The target was a bacterial PIN domain protein.

Target sequence: MILIDSCGWLEFLADGPLAEDFAPYFKKPEEILTPAIVIYEVTKKIWQEQGKEKALLIAAQMQQTKIVPLDINLALGAAEVAIRYGLPMADAIIYATGSAFGCRVVTSDQHFKDLPGVIYFAK

Starting nanobody, numbered sequentially along the chain: QVQLQESGGGLVQAGGSLRLSCAVSGSTAIFPNMGWYRQAPGKQREFVASIKFIGSTDYRDSVKGRFTISRDNAKNTVYLQMNSLKPEDTAVYYCNARLSRGSSPSDENNYWGQGTQVTVSS

All structures and binding outcomes here were predicted by modelling, and none was measured.

Per the model, the first step, tryptophan in place of the binder's Phe53 and methionine in place of Leu99, probably enhanced recognition of the target greatly. In CDR2, Trp53 kept target Leu13 and Ile58, gave up Gln61 and reached Ile46 and Lys54. In CDR3, Met99 added target Phe26 to Phe12 and Lys27. The broader ring and the longer, flexible chain plausibly covered more nonpolar surface, though their contributions could not be separated. This design became the incumbent.

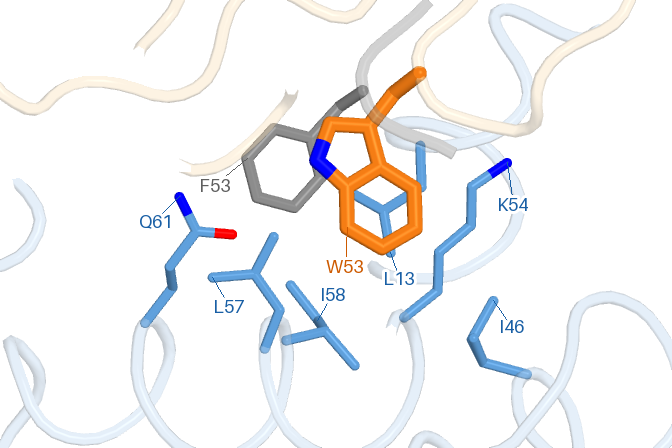
Tryptophan in place of Phe53 near target Leu13, Ile46, Lys54 and Ile58, with the old side chain gray, the new one orange and target residues blue. Here and below, any dashes link polar atoms that lie close in one sampled model; the text goes by what most predictions agree on, which may be fewer bonds.

Predicted affinity with serine in place of Pro32 in CDR1 turned out lower. Serine still lay against target Phe12, but the binder's Thr28 traded its hydrogen bond from target Gln64 to Glu30, and Ile30 moved from target Leu13 to Trp9. Proline's rigid ring may have held the loop in register. The incumbent stayed.

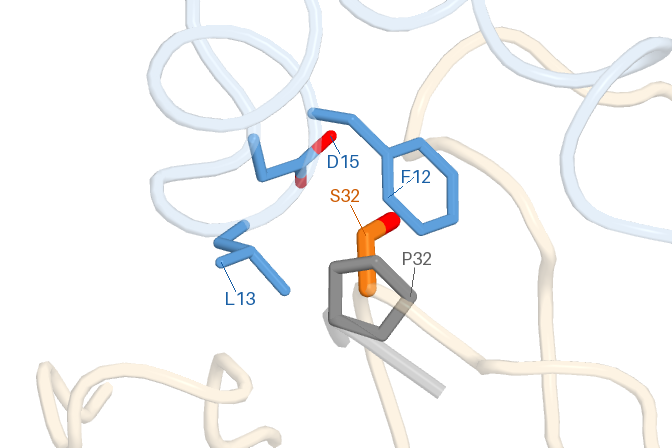
Serine in place of Pro32, with target Phe12, Leu13 and Asp15.

Glutamine in place of Ile30, methionine in place of Lys52, aspartate in place of Gly55 and lysine in place of Asn109 rendered the binder far less potent in the prediction. No reliable complex emerged, and the swaps were dropped. Ile30 had rested on target Phe12, Leu13 and Gln61, where a polar amide might fit poorly, but no single swap could be blamed.

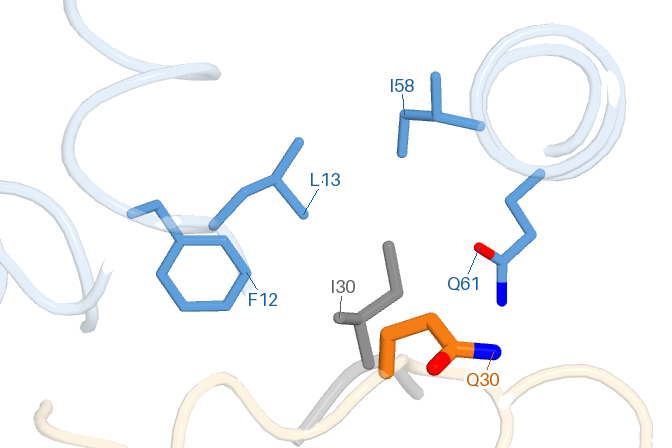
Glutamine in place of Ile30, laid onto the incumbent's pose near target Phe12, Leu13 and Gln61.

Per the model, phenylalanine in place of Ile30, lysine in place of Ser100, histidine in place of Gly102 and glutamine in place of Glu108 probably impaired recognition severely. Phe30 left target Leu13 and Gln61 for a patch including Trp9, Phe26 and Pro29, and Thr28 again lost target Gln64. Neutral Gln108 could not keep the salt bridge to target Lys27. The ring's wider reach may have displaced CDR1, and the set was discarded.

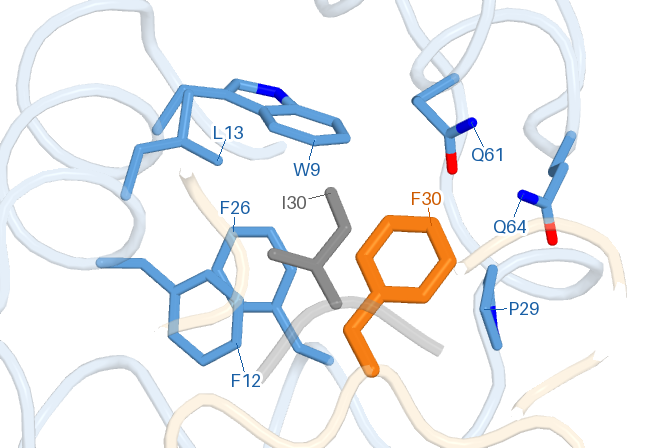
Phenylalanine in place of Ile30, with target Trp9, Phe12, Phe26 and Pro29.

Computed affinity with phenylalanine in place of Trp53, leucine in place of Ile54, leucine in place of Met99 and arginine in place of Gly102 turned out much lower. Phe53 held only target Ile58, and Leu99 only target Lys27. New backbone hydrogen bonds from CDR3 to target Glu20 apparently could not offset the lost hydrophobic packing. The incumbent stood.

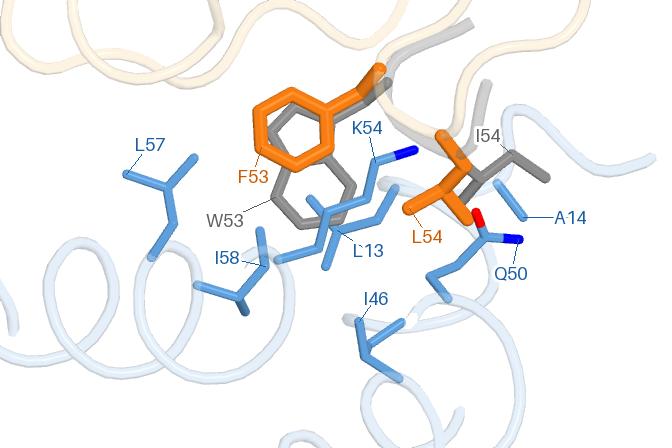
Phenylalanine in place of Trp53 and leucine in place of Ile54, with target Leu13, Ala14, Ile46 and Ile58.

Tyrosine in place of Thr28 left the binder's predicted potency about the same. Threonine had hydrogen-bonded to target Gln64, which tyrosine merely grazed, so that bond seemed dispensable. The incumbent kept threonine.

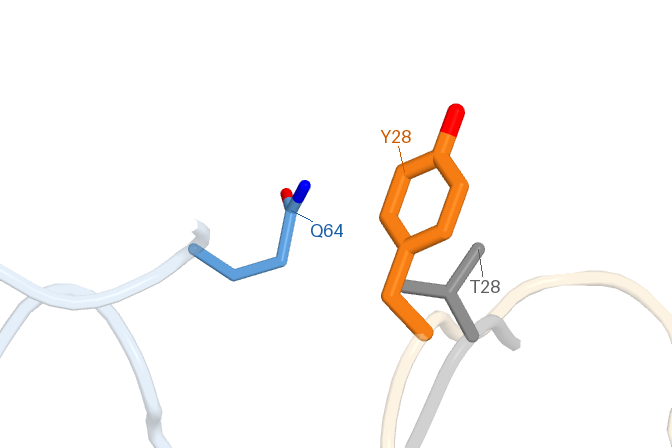
Tyrosine in place of Thr28, beside target Gln64.

Per the model, isoleucine in place of Met99 and phenylalanine in place of Arg101 probably impaired recognition heavily. The binder found no dependable placement, and neither swap was kept. A shorter, branched chain might have missed methionine's contacts with target Phe12 and Phe26, while phenylalanine removed a positive charge near target Asp15.

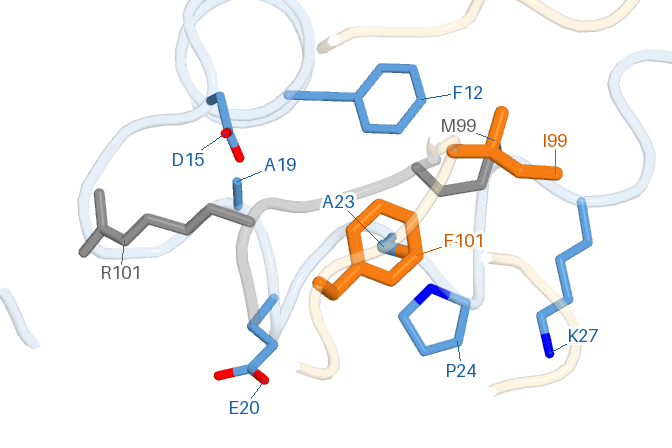
Isoleucine in place of Met99 and phenylalanine in place of Arg101, with target Phe12, Asp15, Glu20 and Lys27.

Modelled affinity with leucine in place of Trp53 and tryptophan in place of Arg101 turned out far lower. With no trustworthy structure, the cause remained uncertain. Leucine was perhaps too small to span target Leu13, Ile46, Lys54 and Ile58, and position 101 again lost its charge. The incumbent remained.

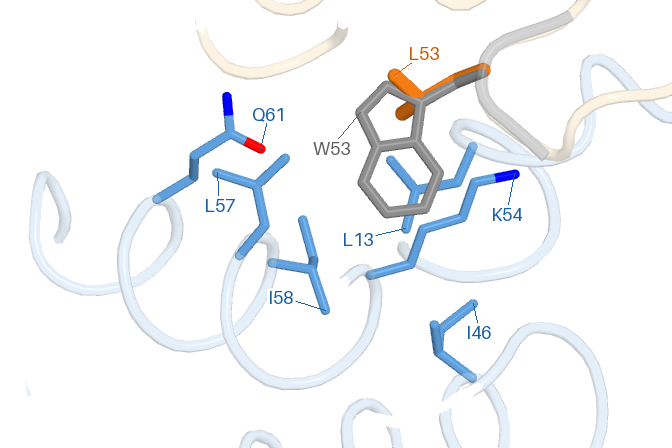
Leucine in place of Trp53, laid onto the incumbent's pose near target Leu13, Ile46, Lys54 and Ile58.

Serine in place of Trp53, valine in place of Ile54, valine in place of Met99 and isoleucine in place of Gly102 rendered the binder much less potent in the model. The complex could not be placed with confidence. Shrinking both 53 and 99 plausibly removed much of the nonpolar contact, although the swaps could not be judged individually. None was carried forward.

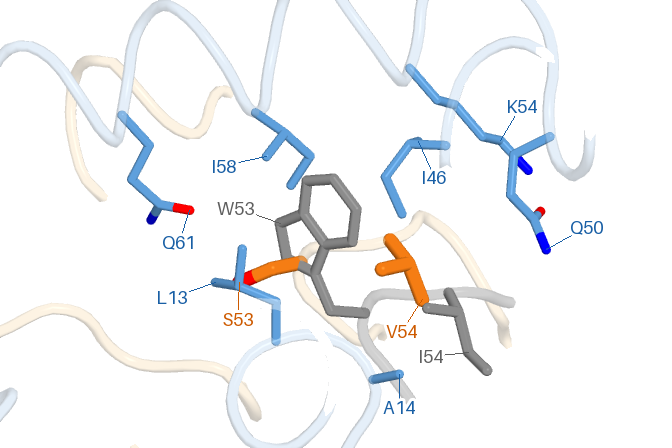
Valine in place of Ile54 and serine in place of Trp53, with target Leu13, Ala14, Ile46 and Ile58.

Per the model, alanine in place of Thr28, valine in place of Gly55, threonine in place of Ser100 and alanine in place of Gly102 probably impaired recognition sharply. Ala28 lost the bond to target Gln64, and Thr100 only brushed the target where serine had sat against Ala19 and Glu20. Yet the binder's Lys52 and Arg101 gained salt bridges to target Asp15, so the contacts did not explain so large a drop. The incumbent held.

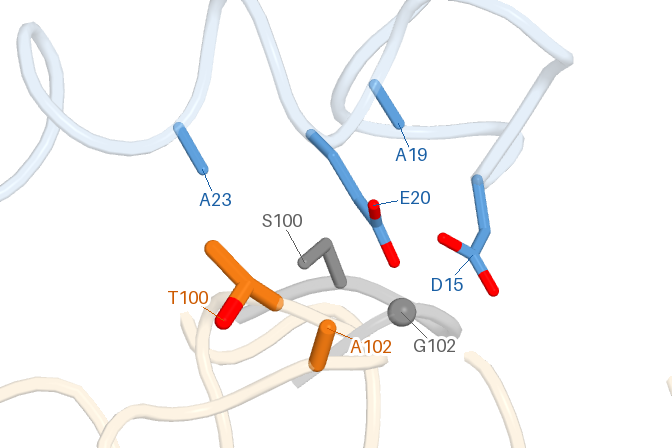
Threonine in place of Ser100 and alanine in place of Gly102, with target Ala19, Glu20 and Ala23.

Predicted affinity with histidine in place of Pro32 and arginine in place of Ser100 turned out much lower. No credible pose was found, and the pair was dropped. Both swaps put bulk where compact residues had met the target, at Phe12 and at Ala19 and Glu20, so crowding was a possible cause.

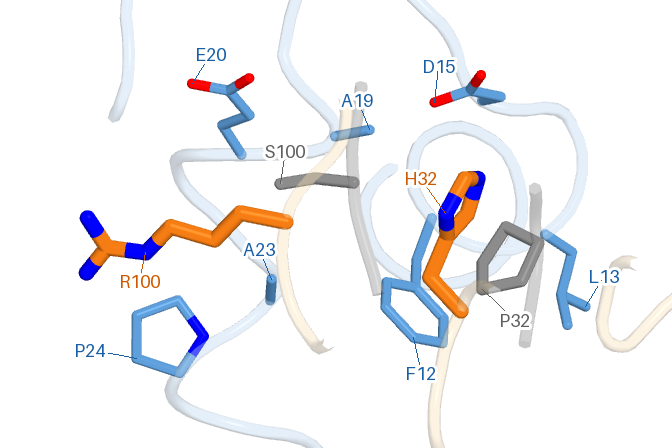
Arginine in place of Ser100 and histidine in place of Pro32, with target Phe12, Ala19 and Glu20.

Asparagine in place of both Ile30 and Ser100 rendered the binder far less potent by prediction. The model settled on no convincing complex. As with glutamine, an amide at 30 may have suited target Phe12 and Leu13 poorly, though the swap at 100 could also have mattered. The incumbent was retained.

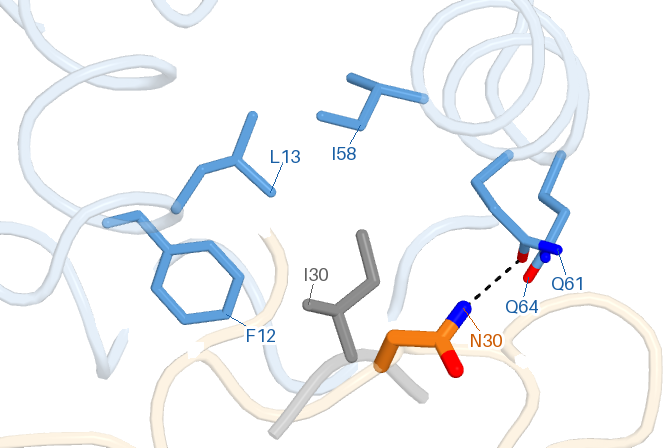
Asparagine in place of Ile30, with target Phe12, Leu13 and Gln61.

Per the model, lysine in place of Ile30 and threonine in place of Pro32 probably impaired recognition greatly. The binder's position was again unresolved, and both swaps were discarded. Each replaced a nonpolar contact with target Phe12, and the loss of proline may also have loosened CDR1.

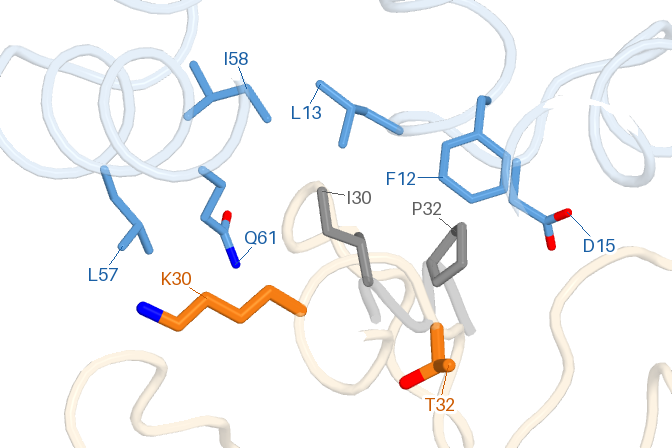
Lysine in place of Ile30 and threonine in place of Pro32, laid onto the incumbent's pose near target Phe12 and Leu13.

Computed affinity with isoleucine in place of Gly102 turned out essentially unchanged. Glycine had scarcely met target Glu20, whereas isoleucine leaned on it and formed a backbone hydrogen bond. The binder's Glu108 meanwhile lost its salt bridge to target Lys27. Either these changes cancelled or neither mattered much, and the incumbent stayed.

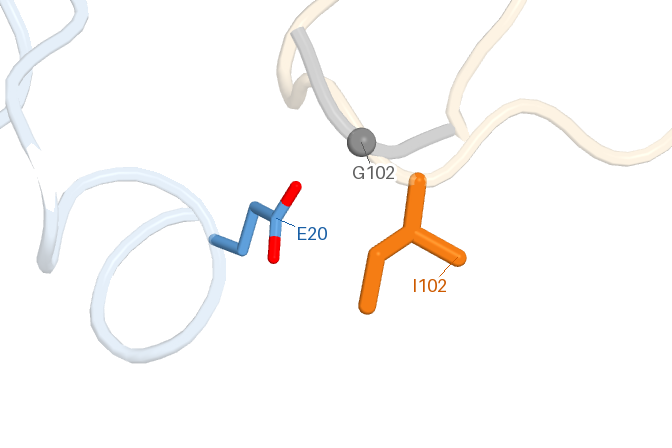
Isoleucine in place of Gly102, beside target Glu20.

Valine in place of Ile54, lysine in place of Arg101, serine in place of Gly102 and serine in place of Asn109 rendered the binder more potent in the prediction. Val54 kept target Ala14, and both serines stayed marginal. Lys101 engaged target Glu20 where arginine had bonded to Asp15, and the binder's Arg98 formed a salt bridge to target Asp15. This rearrangement may have matched the acidic patch better, even with the Glu108 salt bridge gone, though no swap was isolated. All four entered the new incumbent.

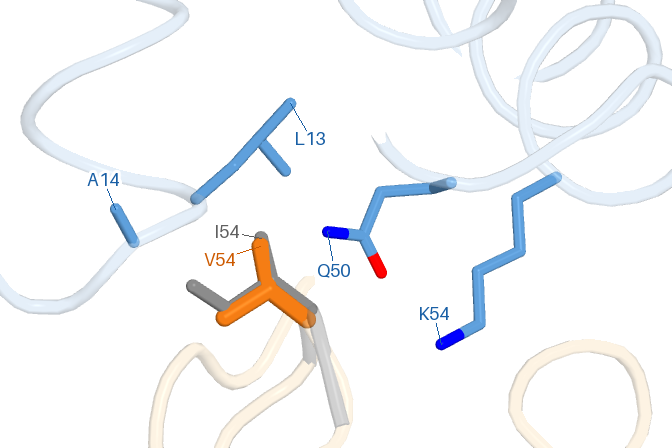
Valine in place of Ile54, with target Leu13, Ala14, Gln50 and Lys54.

Per the model, alanine in place of Lys52 probably enhanced recognition of the target. Lysine had lain against target Asp15, which alanine hardly reached. However, the binder's Trp53 and Val54 both gained backbone-to-backbone hydrogen bonds with target Leu13, and Trp53 added target Leu57. Trimming the long side chain seemingly let CDR2 settle closer, and the swap was kept.

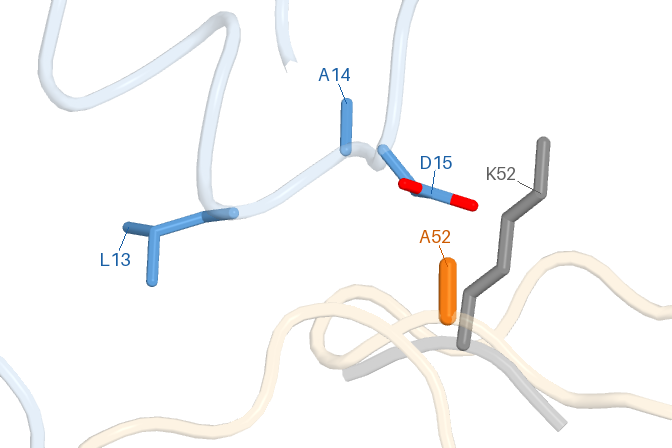
Alanine in place of Lys52, with target Leu13, Ala14 and Asp15.

That design was the best overall, with a confidently modelled interface and predicted binding far better than the start. It carried Ala52, Trp53, Val54, Met99, Lys101, Ser102 and Ser109.

Final sequence: QVQLQESGGGLVQAGGSLRLSCAVSGSTAIFPNMGWYRQAPGKQREFVASIAWVGSTDYRDSVKGRFTISRDNAKNTVYLQMNSLKPEDTAVYYCNARMSKSSSPSDESNYWGQGTQVTVSS

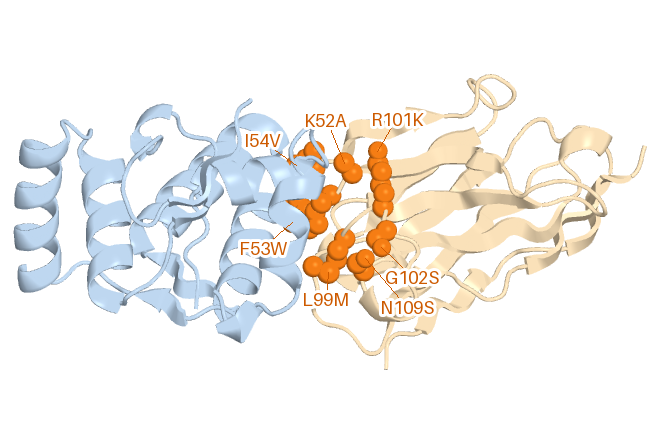
The final complex, with the target pale blue, the binder pale orange and side chains that differ from the start as orange spheres.

Against this target, the predictions favored a large aromatic at binder position 53, covering target Leu13, Ile46, Leu57 and Ile58, and a long, flexible hydrophobe at 99, against target Phe12 and Phe26. A small residue at 52 and valine at 54 suited close backbone contact with target Leu13. Ile30 and Pro32 were best left on target Phe12, with Asn33, Arg98 and Lys101 meeting the target's acidic Asp15 and Glu20. Positions 28 and 102 each tolerated a bulkier residue.

The predictions disfavored replacing Pro32. On weaker evidence from combined swaps, they also argued against shrinking 53 or 99, polar or aromatic residues at 30, larger residues at 100, aromatics at 101 and replacing Gly55. Extra salt bridges or contacts alone did not ensure better predicted binding.